Engineer: A phenylalanine at the end of a helix, touched by both chains of our antibody Fv, marks the site on this DUF3263 domain-containing protein from Actinomycetota.

The target sequence is: MVSVDDPATEASDLADREQRILAFERQWWKLEGSKEQAIRNEFGFSPTRYYQLLNGLVDRPEALAYDPMTVKRLRRLRANRRRQRTARQLGIQL

The starting Fv is: VH: QVQLQQPGAELVKPGASVKLSCKASGYTFTFNAINWVKQRPGQGLEWIGNIDPYDGDANYNERFKSKATLTVDTSSSTAYMQLSSLTSDDSAVYYCARLSIVTGGLDYWGQGTLVTVSA VL: EIVMTQAAPSVPVTPGESVSISCRSSKSLDGGVLGGGLYWFLQRPGQSPQLLIYRISNRASGVPDRFSGSGSGTAFTLRISRVEAEDVGVYYCLQGLESPRTFGAGTKLELK

Predicted complex (target, then binder):
């Protein structure tokens, strides 16, 4: 099987790269050490690049179909962070 | 096809610097880290560091932190490694290699640049 | 830093025989998030290294099935069945669990 690292060639399906990112999100909590260092070791990405890819990936229907539990969890975590940031900006205690 | 193109040789004098290039083609340059590897004549492989072309974030083997500087030029799809304060210990072949996100391995390698440091 | 040890600097082999090449790590490589962080490369004379095996036991694209990888923890093996002339060269293991990535010293496969 030919694996493709370039998302431009995988327009119709969840690319292998994106599957690996979701697999990482499913399993990283078992890690001793920092998540950010593991991202650099596993992908060679800066944490900034990794989270940009992850945020875009989490919104895609293909990702939800592929790993619904991980994607739903990540969506909930992002929504909570959004609520906390908004509360801080408005001075509301949650 | 994925290719990493490196010049074949560089002859340099002790104390000088050299900037080695690694031109990528056949894939989207900013999607994969570029790793650099040193091989002294007749000896093994030594990891120097890597760089994420997306934002230029570089990580170095501590042994090379004062010797090597990694950069990229995304407009030309080229990664660079500058070696400073050259000594005879720096005479080696230097490879660039692409990190595959799917396999975690170094799946494509340049042909290597032979650096010879000679008075 | 994780030290990778390939105890045999060379292994002589007769074409058609099977051979095993060993690699040991100073720390367990089982802790990788996406699987074992152990890789095998072949460097044929005058060539760049070529990825053979990734994550302990998976063959890279285009690598013949006579190559296989195994192991866990701190001990790993590359097996080559029915060695051919094109298999001569130096075999390196690499750990990718931690920075810096580190290679073994290499094992040269030589035809008798």
């Amino acid at each position: 099987m030919v694996s493709v690292d370039d998302p431009a060639t995988e327009a119709s399906d969840l690319a292998d790269r994106e599957q690996r990112i979701l697999a990482f999100e499913r399993q990283w909590w078992k890690l001793e050490g920092s998540k950010e260092q593991a991202i650099r070791n596993e992908f060679g990405f800066s944490p900034t690049r990794y989270y940009q890819l992850l945020n875009g990936l989490v919104d895609r229907p293909e990702a939800l179909a592929y790993d619904p539990m991980t994607v739903k969890r990540l969506r909930r975590l992002r929504a909570n962070r959004r609520r906390q940031r908004t509360a801080r900006q408005l001075g509301i205690q949650l | 096809q994925v290719q990493l193109q490196q010049p074949g040789a560089e002859l340099v004098k002790p104390g000088a610097s050299v900037k080695l290039s690694c031109k990528a083609s056949g894939y989207t340059f900013t999607f994969n880290a570029i790793n650099w590897v040193k091989q002294r004549p007749g000896q093994g492989l030594e990891w120097i560091g890597n760089i994420d072309p997306y934002d230029g974030d570089a990580n170095y083997n501590e042994r090379f932190k004062s010797k090597a500087t990694l950069t990229v030029d995304t407009s030309s799809s080229t990664a660079y490694m500058q070696l400073s304060s050259l000594t005879s210990d720096d005479s080696a072949v230097y490879y660039c290699a692409r990190l595959s996100i799917v396999t975690g391995g170094l799946d494509y390698w340049g042909q290597g640049t032979l650096v010879t440091v000679s008075a | 830093e994780i030290v990778m040890t390939q105890a045999a600097p060379s292994v002589p082999v007769t074409p058609g025989e099977s051979v095993s090449i060993s690699c040991r790590s100073s720390k367990s490589l089982d802790g990788g998030v996406l699987g074992g962080g152990l890789y095998w490369f072949l460097q044929r004379p005058g060539q760049s290294p070529q990825l053979l095996i990734y994550r302990i036991s998976n063959r890279a694209s285009g690598v013949p099935d006579r190559f296989s990888g195994s192991g866990s923890g701190t001990a790993f093996t590359l097996r080559i069945s029915r060695v051919e002339a094109e298999d001569v060269g130096v075999y390196y293991c690499l750990q990718g669990l931690e920075s810096p990535r580190t290679f073994g010293a290499g094992t040269k496969l030589e035809l008798k």

Analyst: That residue is Phe43. Every structure and binding effect here is a prediction model's presumably sensible guess, with no measurement behind it. Numbering is sequential along each chain. HC and LC mark the binder's heavy and light chains, and unmarked residues are the target's.

Engineer: What does HC Leu99→Arg do in CDR-H3?

Analyst: It is predicted to be severely damaging. The leucine rests against Phe43, while the arginine mutant cannot be placed reliably on the target. A long, charged side chain probably suits that aromatic surface poorly. The starting design remains the current lead.

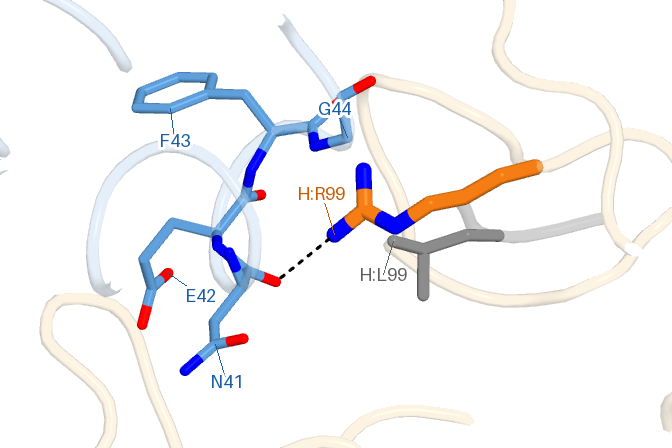
HC Leu99→Arg beside target Glu42, Phe43 and Gly44, with the old side chain gray, the new one orange and target residues blue. Throughout, dashed lines are the polar contacts of just the one model drawn; some don't hold up in repeat predictions, and the text doesn't count them.

Engineer: How about HC Tyr54→His, Asp55→Phe and Asp57→Tyr, all in CDR-H2?

Analyst: Predicted affinity decreases. Originally, HC Tyr54 lies against Arg49 and hydrogen-bonds to Gln52, HC Asp55 bonds to Ser46, and HC Asp57 forms a salt bridge with Arg40. The mutant's pose is uncertain. Removing acids near arginines may hurt, but no single swap can be blamed.

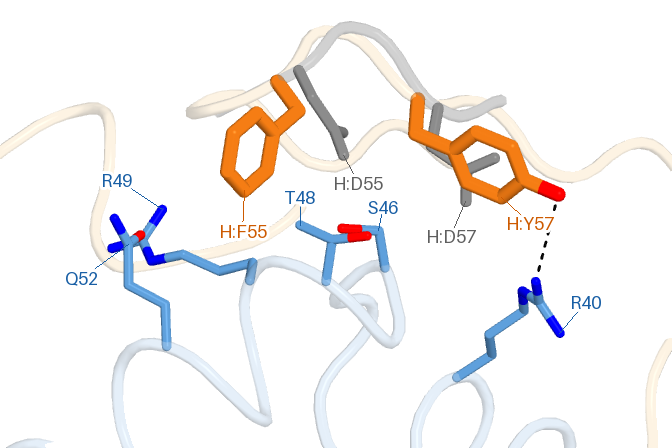
HC Asp55→Phe and Asp57→Tyr with target Arg40, Ser46 and Arg49.

Engineer: And HC Asn32→Asp in CDR-H1 with HC Ser100→Asn in CDR-H3?

Analyst: That pair is far inferior by the score. Neither original residue touches the target consistently, and the mutant has no dependable pose, so contacts don't explain the drop.

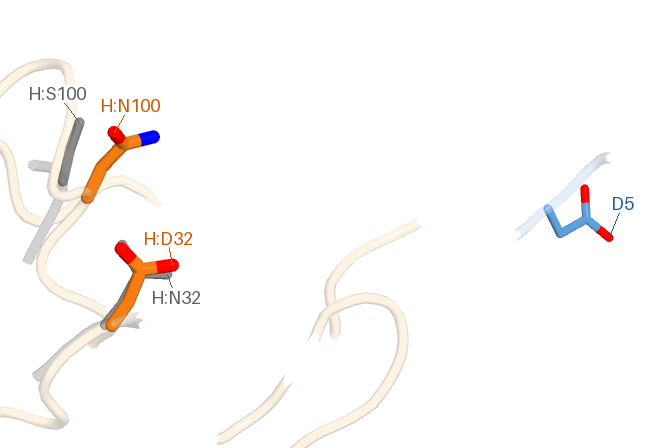
HC Asn32→Asp and Ser100→Asn with target Asp5.

Engineer: What about HC Tyr27→Gln, Asn59→Glu and Ile101→Trp, one in each heavy-chain CDR?

Analyst: They are predicted to be tolerated, with no real gain, so the current lead stays. HC position 27 makes no steady contact either way. HC position 59 trades a hydrogen bond to Arg40 for one to target Gln37. The tryptophan keeps the isoleucine's packing against Arg17, Phe43 and Phe45 and adds Asp16. Elsewhere, bonds to Arg49 and Gly44 appear while LC Leu34 loses its packing against Arg20, so gains and losses may cancel.

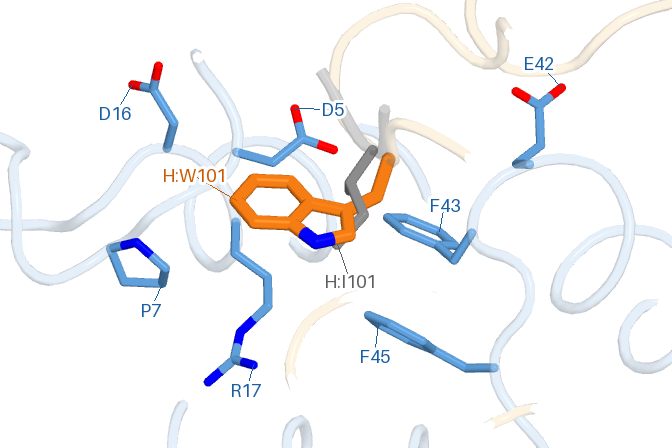
HC Ile101→Trp among target Asp16, Arg17, Phe43 and Phe45.

Engineer: What happens with HC Phe31→Asp in CDR-H1 and LC Gly37→Gln in CDR-L1?

Analyst: Predicted affinity increases, and this mutant becomes the current lead. The phenylalanine leans on Pro7 and Arg17, whereas the aspartate forms salt bridges with Arg17 and Arg49. LC Gln37 hydrogen-bonds to Glu42, where glycine has no steady contact. Both swaps plausibly give charged target residues a better partner, though their shares can't be separated.

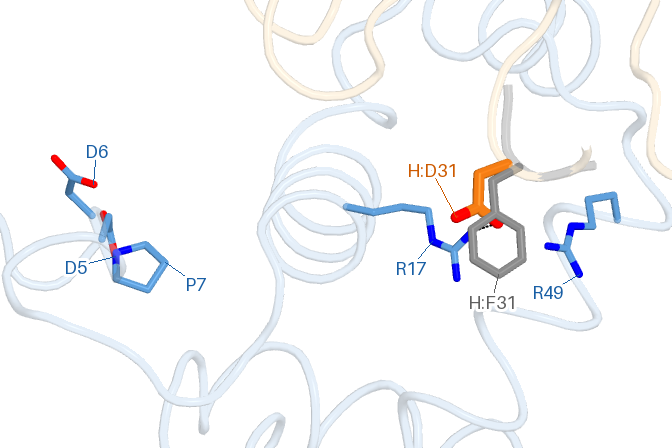
HC Phe31→Asp with target Pro7, Arg17 and Arg49.

Engineer: How does LC Ser99→Asp fare in CDR-L3?

Analyst: It is computed to be unfavorable. The serine grazes target Gln37 and Asn41, and the aspartate gains a hydrogen bond to that glutamine. The contacts alone don't account for the loss; perhaps the bond fails to repay stripping water from a charge.

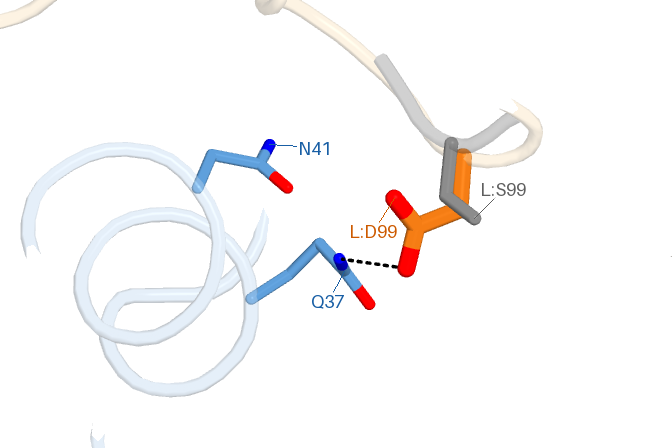
LC Ser99→Asp near target Gln37 and Asn41.

Engineer: And HC Ala33→Pro in CDR-H1 together with HC Asp55→Glu?

Analyst: Predicted affinity decreases sharply. In the current lead, the alanine sits against Gly44 and the aspartate bonds to Ser46. The mutant has no trustworthy pose. Proline could distort the loop, or the longer acid could overshoot its partner.

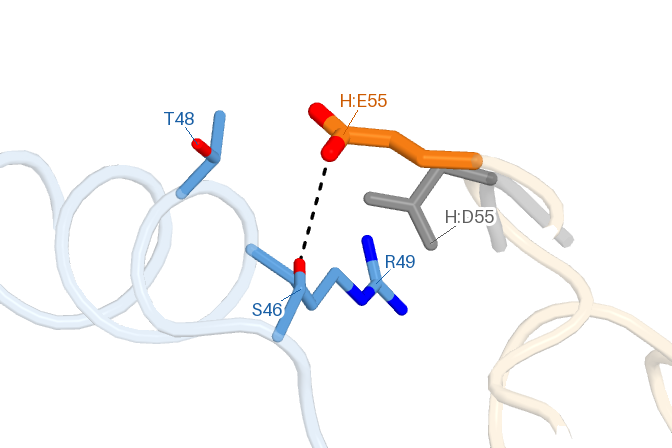
HC Asp55→Glu beside target Ser46, Thr48 and Arg49.

Engineer: What does HC Ile101→Val do on its own?

Analyst: It is predicted to be advantageous and joins the current lead. Valine, one carbon smaller, keeps the packing against Arg17 and Phe45 but gives up Phe43. That doesn't readily explain a gain, and simple crowding is doubtful, since the mutant carrying tryptophan here is tolerated.

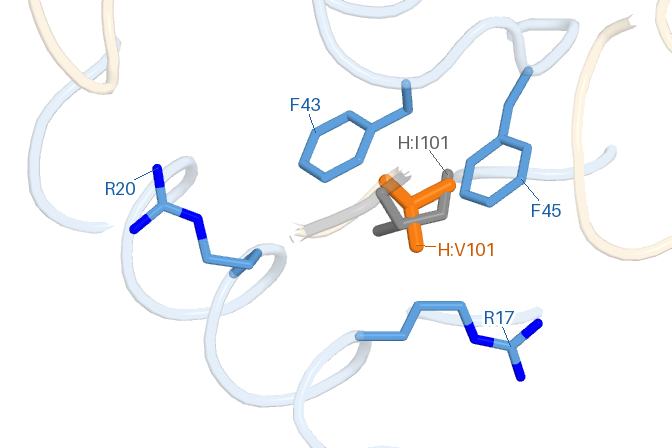
HC Ile101→Val among target Arg17, Arg20, Phe43 and Phe45.

Engineer: How about HC Tyr54→Phe with LC Leu34→Lys in CDR-L1?

Analyst: The pair is computed to be strongly unfavorable. Phenylalanine still meets Arg49 but lacks the hydroxyl that bonds to Gln52. LC Leu34 nestles among Arg20, Ala23, Phe24, Glu42 and Phe43, whereas lysine only skims target Gln27, and neighboring LC Val33 loses Trp28. A charge probably fits this largely nonpolar patch badly, though either swap may contribute. New salt bridges elsewhere don't compensate.

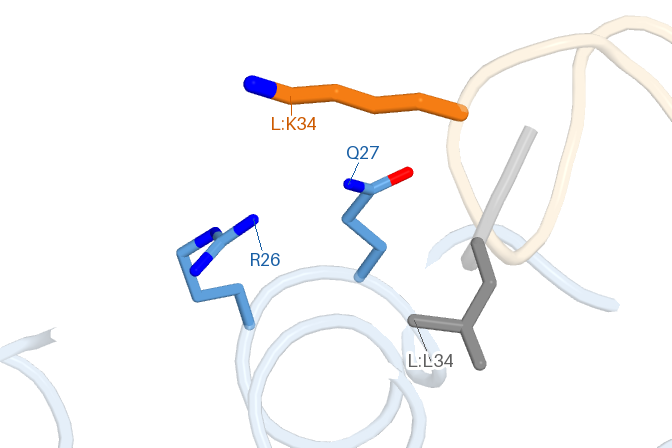
LC Leu34→Lys near target Arg26 and Gln27, with the old binder overlaid on the new pose.

Engineer: What comes of HC Asp52→Asn in CDR-H2, LC Gly31→Ile in CDR-L1 and LC Glu98→Ile in CDR-L3?

Analyst: By the score, that mutant is far inferior. HC Asp52 lies against Phe45 and bonds to the Ser46 backbone; asparagine bonds to the Gly44 backbone instead. LC Ile31 gains packing against target Leu31, and LC position 98 still just brushes Asn41. Meanwhile HC Asp31 loses its bridge to Arg17, and LC Val33 loses Phe24 and Trp28, suggesting a wider shift in the fit.

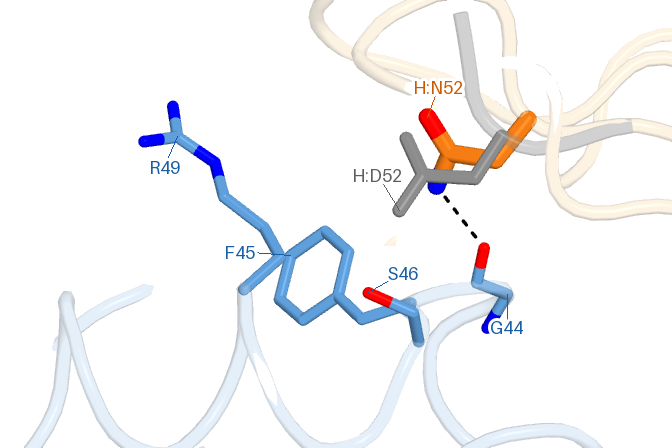
HC Asp52→Asn with target Gly44, Phe45, Ser46 and Arg49.

Engineer: And HC Val102→Ile in CDR-H3?

Analyst: Predicted affinity is essentially unchanged, so valine stays. Both residues touch Asp16 and bond to Arg20 through their backbone. Isoleucine adds packing against Arg17 and Arg20, to no evident benefit.

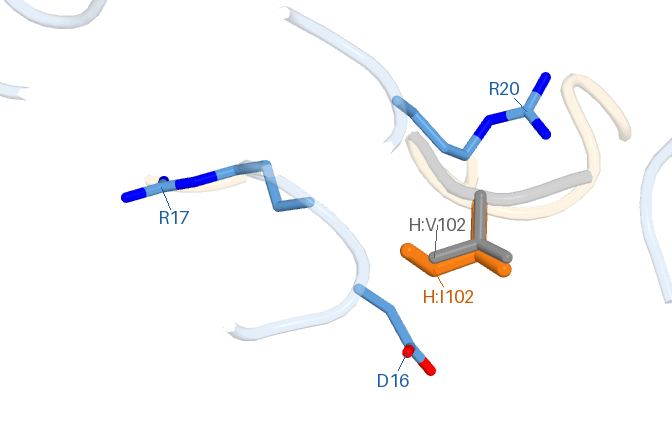
HC Val102→Ile beside target Asp16, Arg17 and Arg20.

Engineer: What about HC Asp57→Gln, HC Val101→Asn and LC Glu98→His?

Analyst: Together they are predicted to be highly damaging. Glutamine forfeits the Arg40 salt bridge and most of the contact with Ser46. Asparagine keeps valine's partners and adds a backbone bond to Arg20, while histidine remains marginal at Asn41. HC Leu99 and LC Leu34 both lose Phe43. The lost charge pair and looser packing are plausible causes.

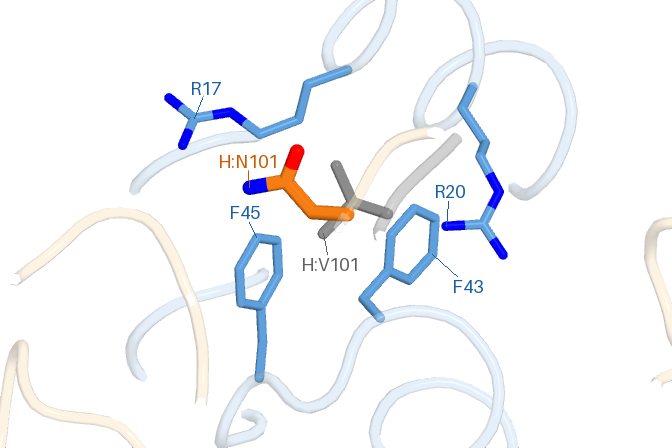
HC Val101→Asn among target Arg17, Arg20, Phe43 and Phe45.

Engineer: How do HC Val102→Thr, LC Val33→Ile and LC Leu34→Phe compare with the current lead?

Analyst: They are inferior by the score. Threonine preserves valine's contacts. Isoleucine keeps target Phe24, Gln27 and Trp28, adding Leu31 and a backbone bond to Glu42. Phenylalanine, however, loses leucine's contact with Ala23 and Phe24 and its backbone bond to Arg20. The rigid ring is the likeliest culprit, although no mutant isolates it.

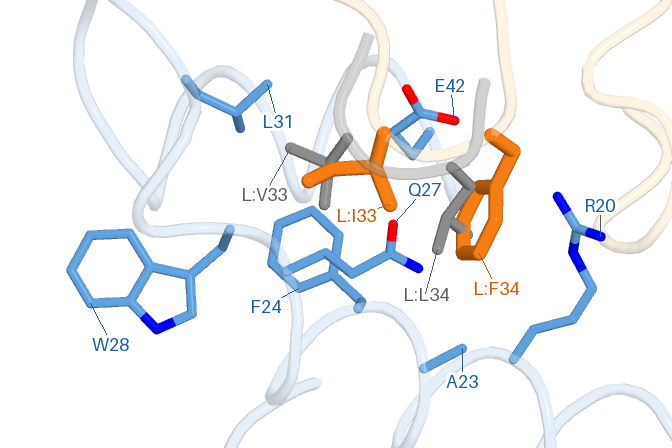
LC Leu34→Phe and Val33→Ile with target Arg20, Ala23, Phe24 and Trp28.

Engineer: And HC Leu99→Ile with LC Glu98→Gln?

Analyst: Predicted affinity decreases steeply. Isoleucine meets Gly44 instead of Phe43, and LC Leu34 also loses that ring, though HC Val101 gains a backbone bond to Arg20. LC position 98 hardly reaches Asn41 either way. Alongside the arginine mutant, this suggests that HC position 99 depends on leucine's shape as well as its nonpolar character.

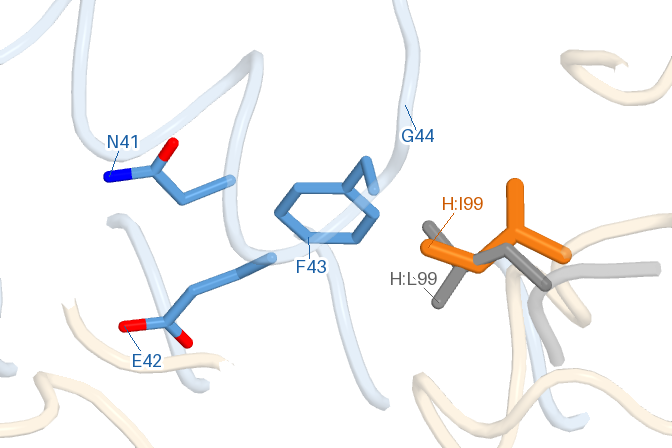
HC Leu99→Ile beside target Glu42, Phe43 and Gly44.

Engineer: What does HC Ala33→Asp do?

Analyst: It is computed to be very unfavorable. Alanine's methyl group fits against Gly44, and with aspartate no reliable pose emerges. There is probably little room so close to the target backbone, which would also fit the proline mutant's result.

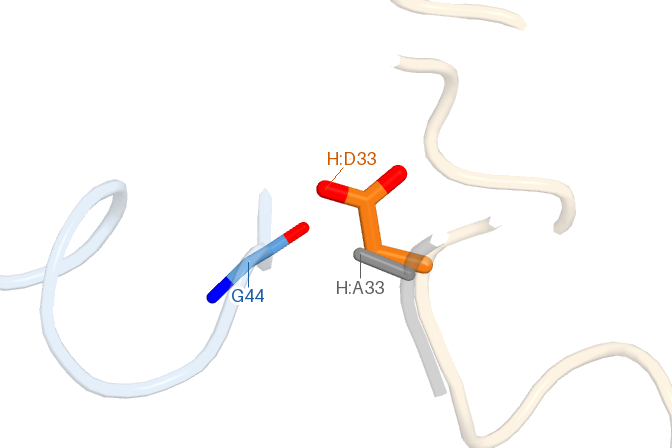
HC Ala33→Asp next to target Gly44.

Engineer: How about HC Asp52→Leu and Asp55→Tyr?

Analyst: That mutant is far inferior by the score. Both aspartates hydrogen-bond to Ser46, and the mutant's placement is unresolved. Bulkier, uncharged residues presumably cannot reproduce that compact polar grip.

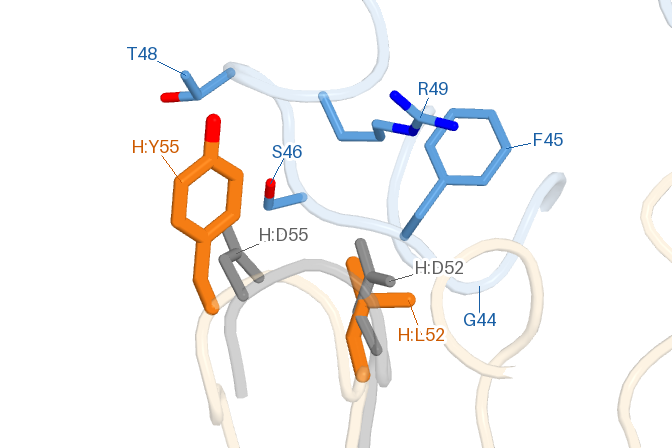
HC Asp52→Leu and Asp55→Tyr with target Phe45, Ser46 and Arg49.

Engineer: What about HC Asp52→Thr and Tyr54→Trp, plus HC Gly104→Glu in CDR-H3?

Analyst: The combination is predicted to be severely damaging. It replaces the partners of Phe45, Ser46, Arg49 and Gln52, and puts an acid where glycine grazes Glu42. Repulsion is possible there, but without a credible pose the cause stays open.

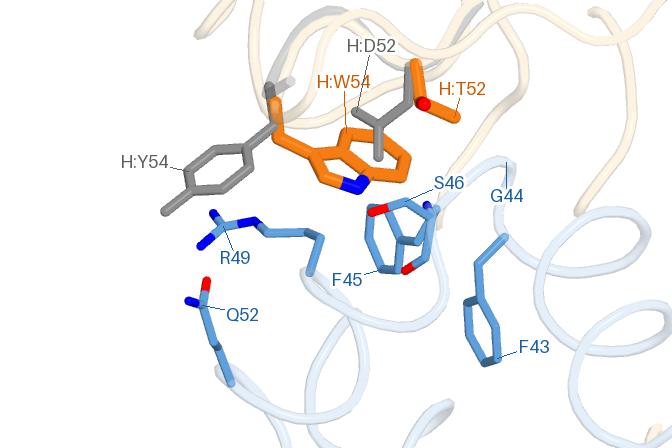
HC Tyr54→Trp and Asp52→Thr, overlaid on the earlier design's pose, with target Phe45, Ser46, Arg49 and Gln52.

Engineer: And HC Gly104→Ser with LC Ser99→Asp and LC Arg101→Tyr, the latter two in CDR-L3?

Analyst: This mutant is superior by the score and becomes the current lead. Where glycine scarcely reaches Glu42, serine packs against it and hydrogen-bonds to its side chain and backbone, as well as to Arg20. Tyrosine replaces arginine's bond to the Asn41 backbone with bonds to target Gln37 and Asn41, and lies against the latter. LC Asp99 only brushes target Gln37.

HC Val101 also gains a backbone bond to Arg20, while LC Leu34 loses Phe43 and LC Arg55 loses its bridge to Glu42. Since LC Ser99→Asp alone is unfavorable in an earlier lead, the other swaps probably supply the gain.

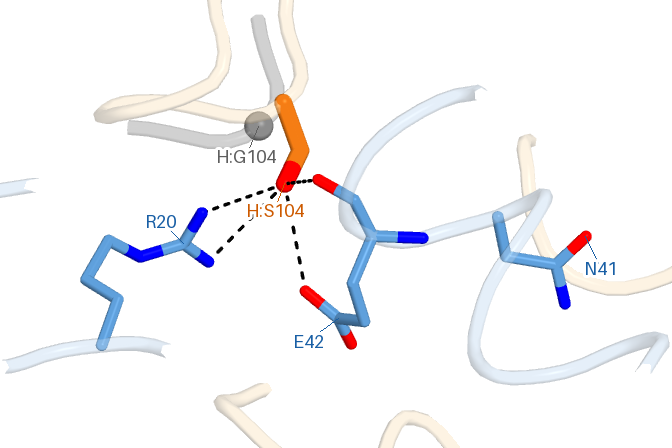
HC Gly104→Ser with target Arg20, Asn41 and Glu42.

Engineer: Which design is best overall?

Analyst: That one, which is far superior to the start by the score and has a confidently predicted interface. It carries HC Phe31→Asp, Ile101→Val and Gly104→Ser, with LC Gly37→Gln, Ser99→Asp and Arg101→Tyr.

Its sequence is: VH: QVQLQQPGAELVKPGASVKLSCKASGYTFTDNAINWVKQRPGQGLEWIGNIDPYDGDANYNERFKSKATLTVDTSSSTAYMQLSSLTSDDSAVYYCARLSVVTSGLDYWGQGTLVTVSA VL: EIVMTQAAPSVPVTPGESVSISCRSSKSLDGGVLGGQLYWFLQRPGQSPQLLIYRISNRASGVPDRFSGSGSGTAFTLRISRVEAEDVGVYYCLQGLEDPYTFGAGTKLELK

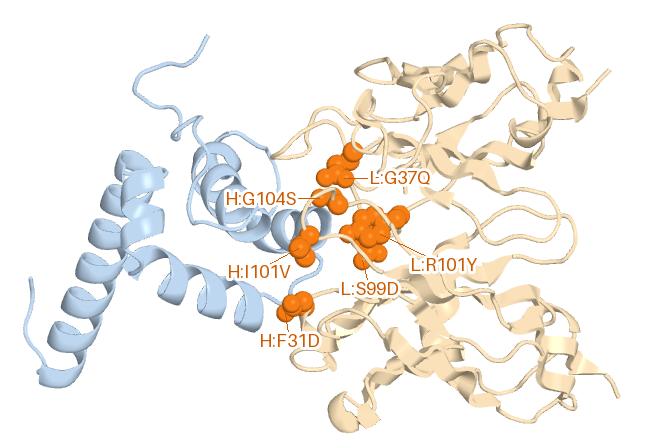
The whole final complex, with the target pale blue, the binder pale orange and side chains that differ from the start as orange spheres.

Engineer: So what does this target want from a binder?

Analyst: The predictions favor acids facing its arginines, with HC Asp31 at Arg17 and Arg49 and HC Asp57 at Arg40. They favor HC Asp52 and Asp55 holding Ser46, and neutral hydrogen-bonding side chains elsewhere: HC Tyr54 at Gln52, HC Ser104 and LC Gln37 at Glu42, and LC Tyr101 at Asn41.

For packing, they favor well-fitted aliphatic residues: HC Ala33 at Gly44, HC Leu99 at Phe43, HC Val101 at Phe45, and LC Val33 and Leu34 around Phe24.

They disfavor arginine at HC position 99 and aspartate at HC position 33. Less certainly, because those swaps come in groups, they also disfavor replacing the CDR-H2 aspartates or putting a charge or ring at LC position 34.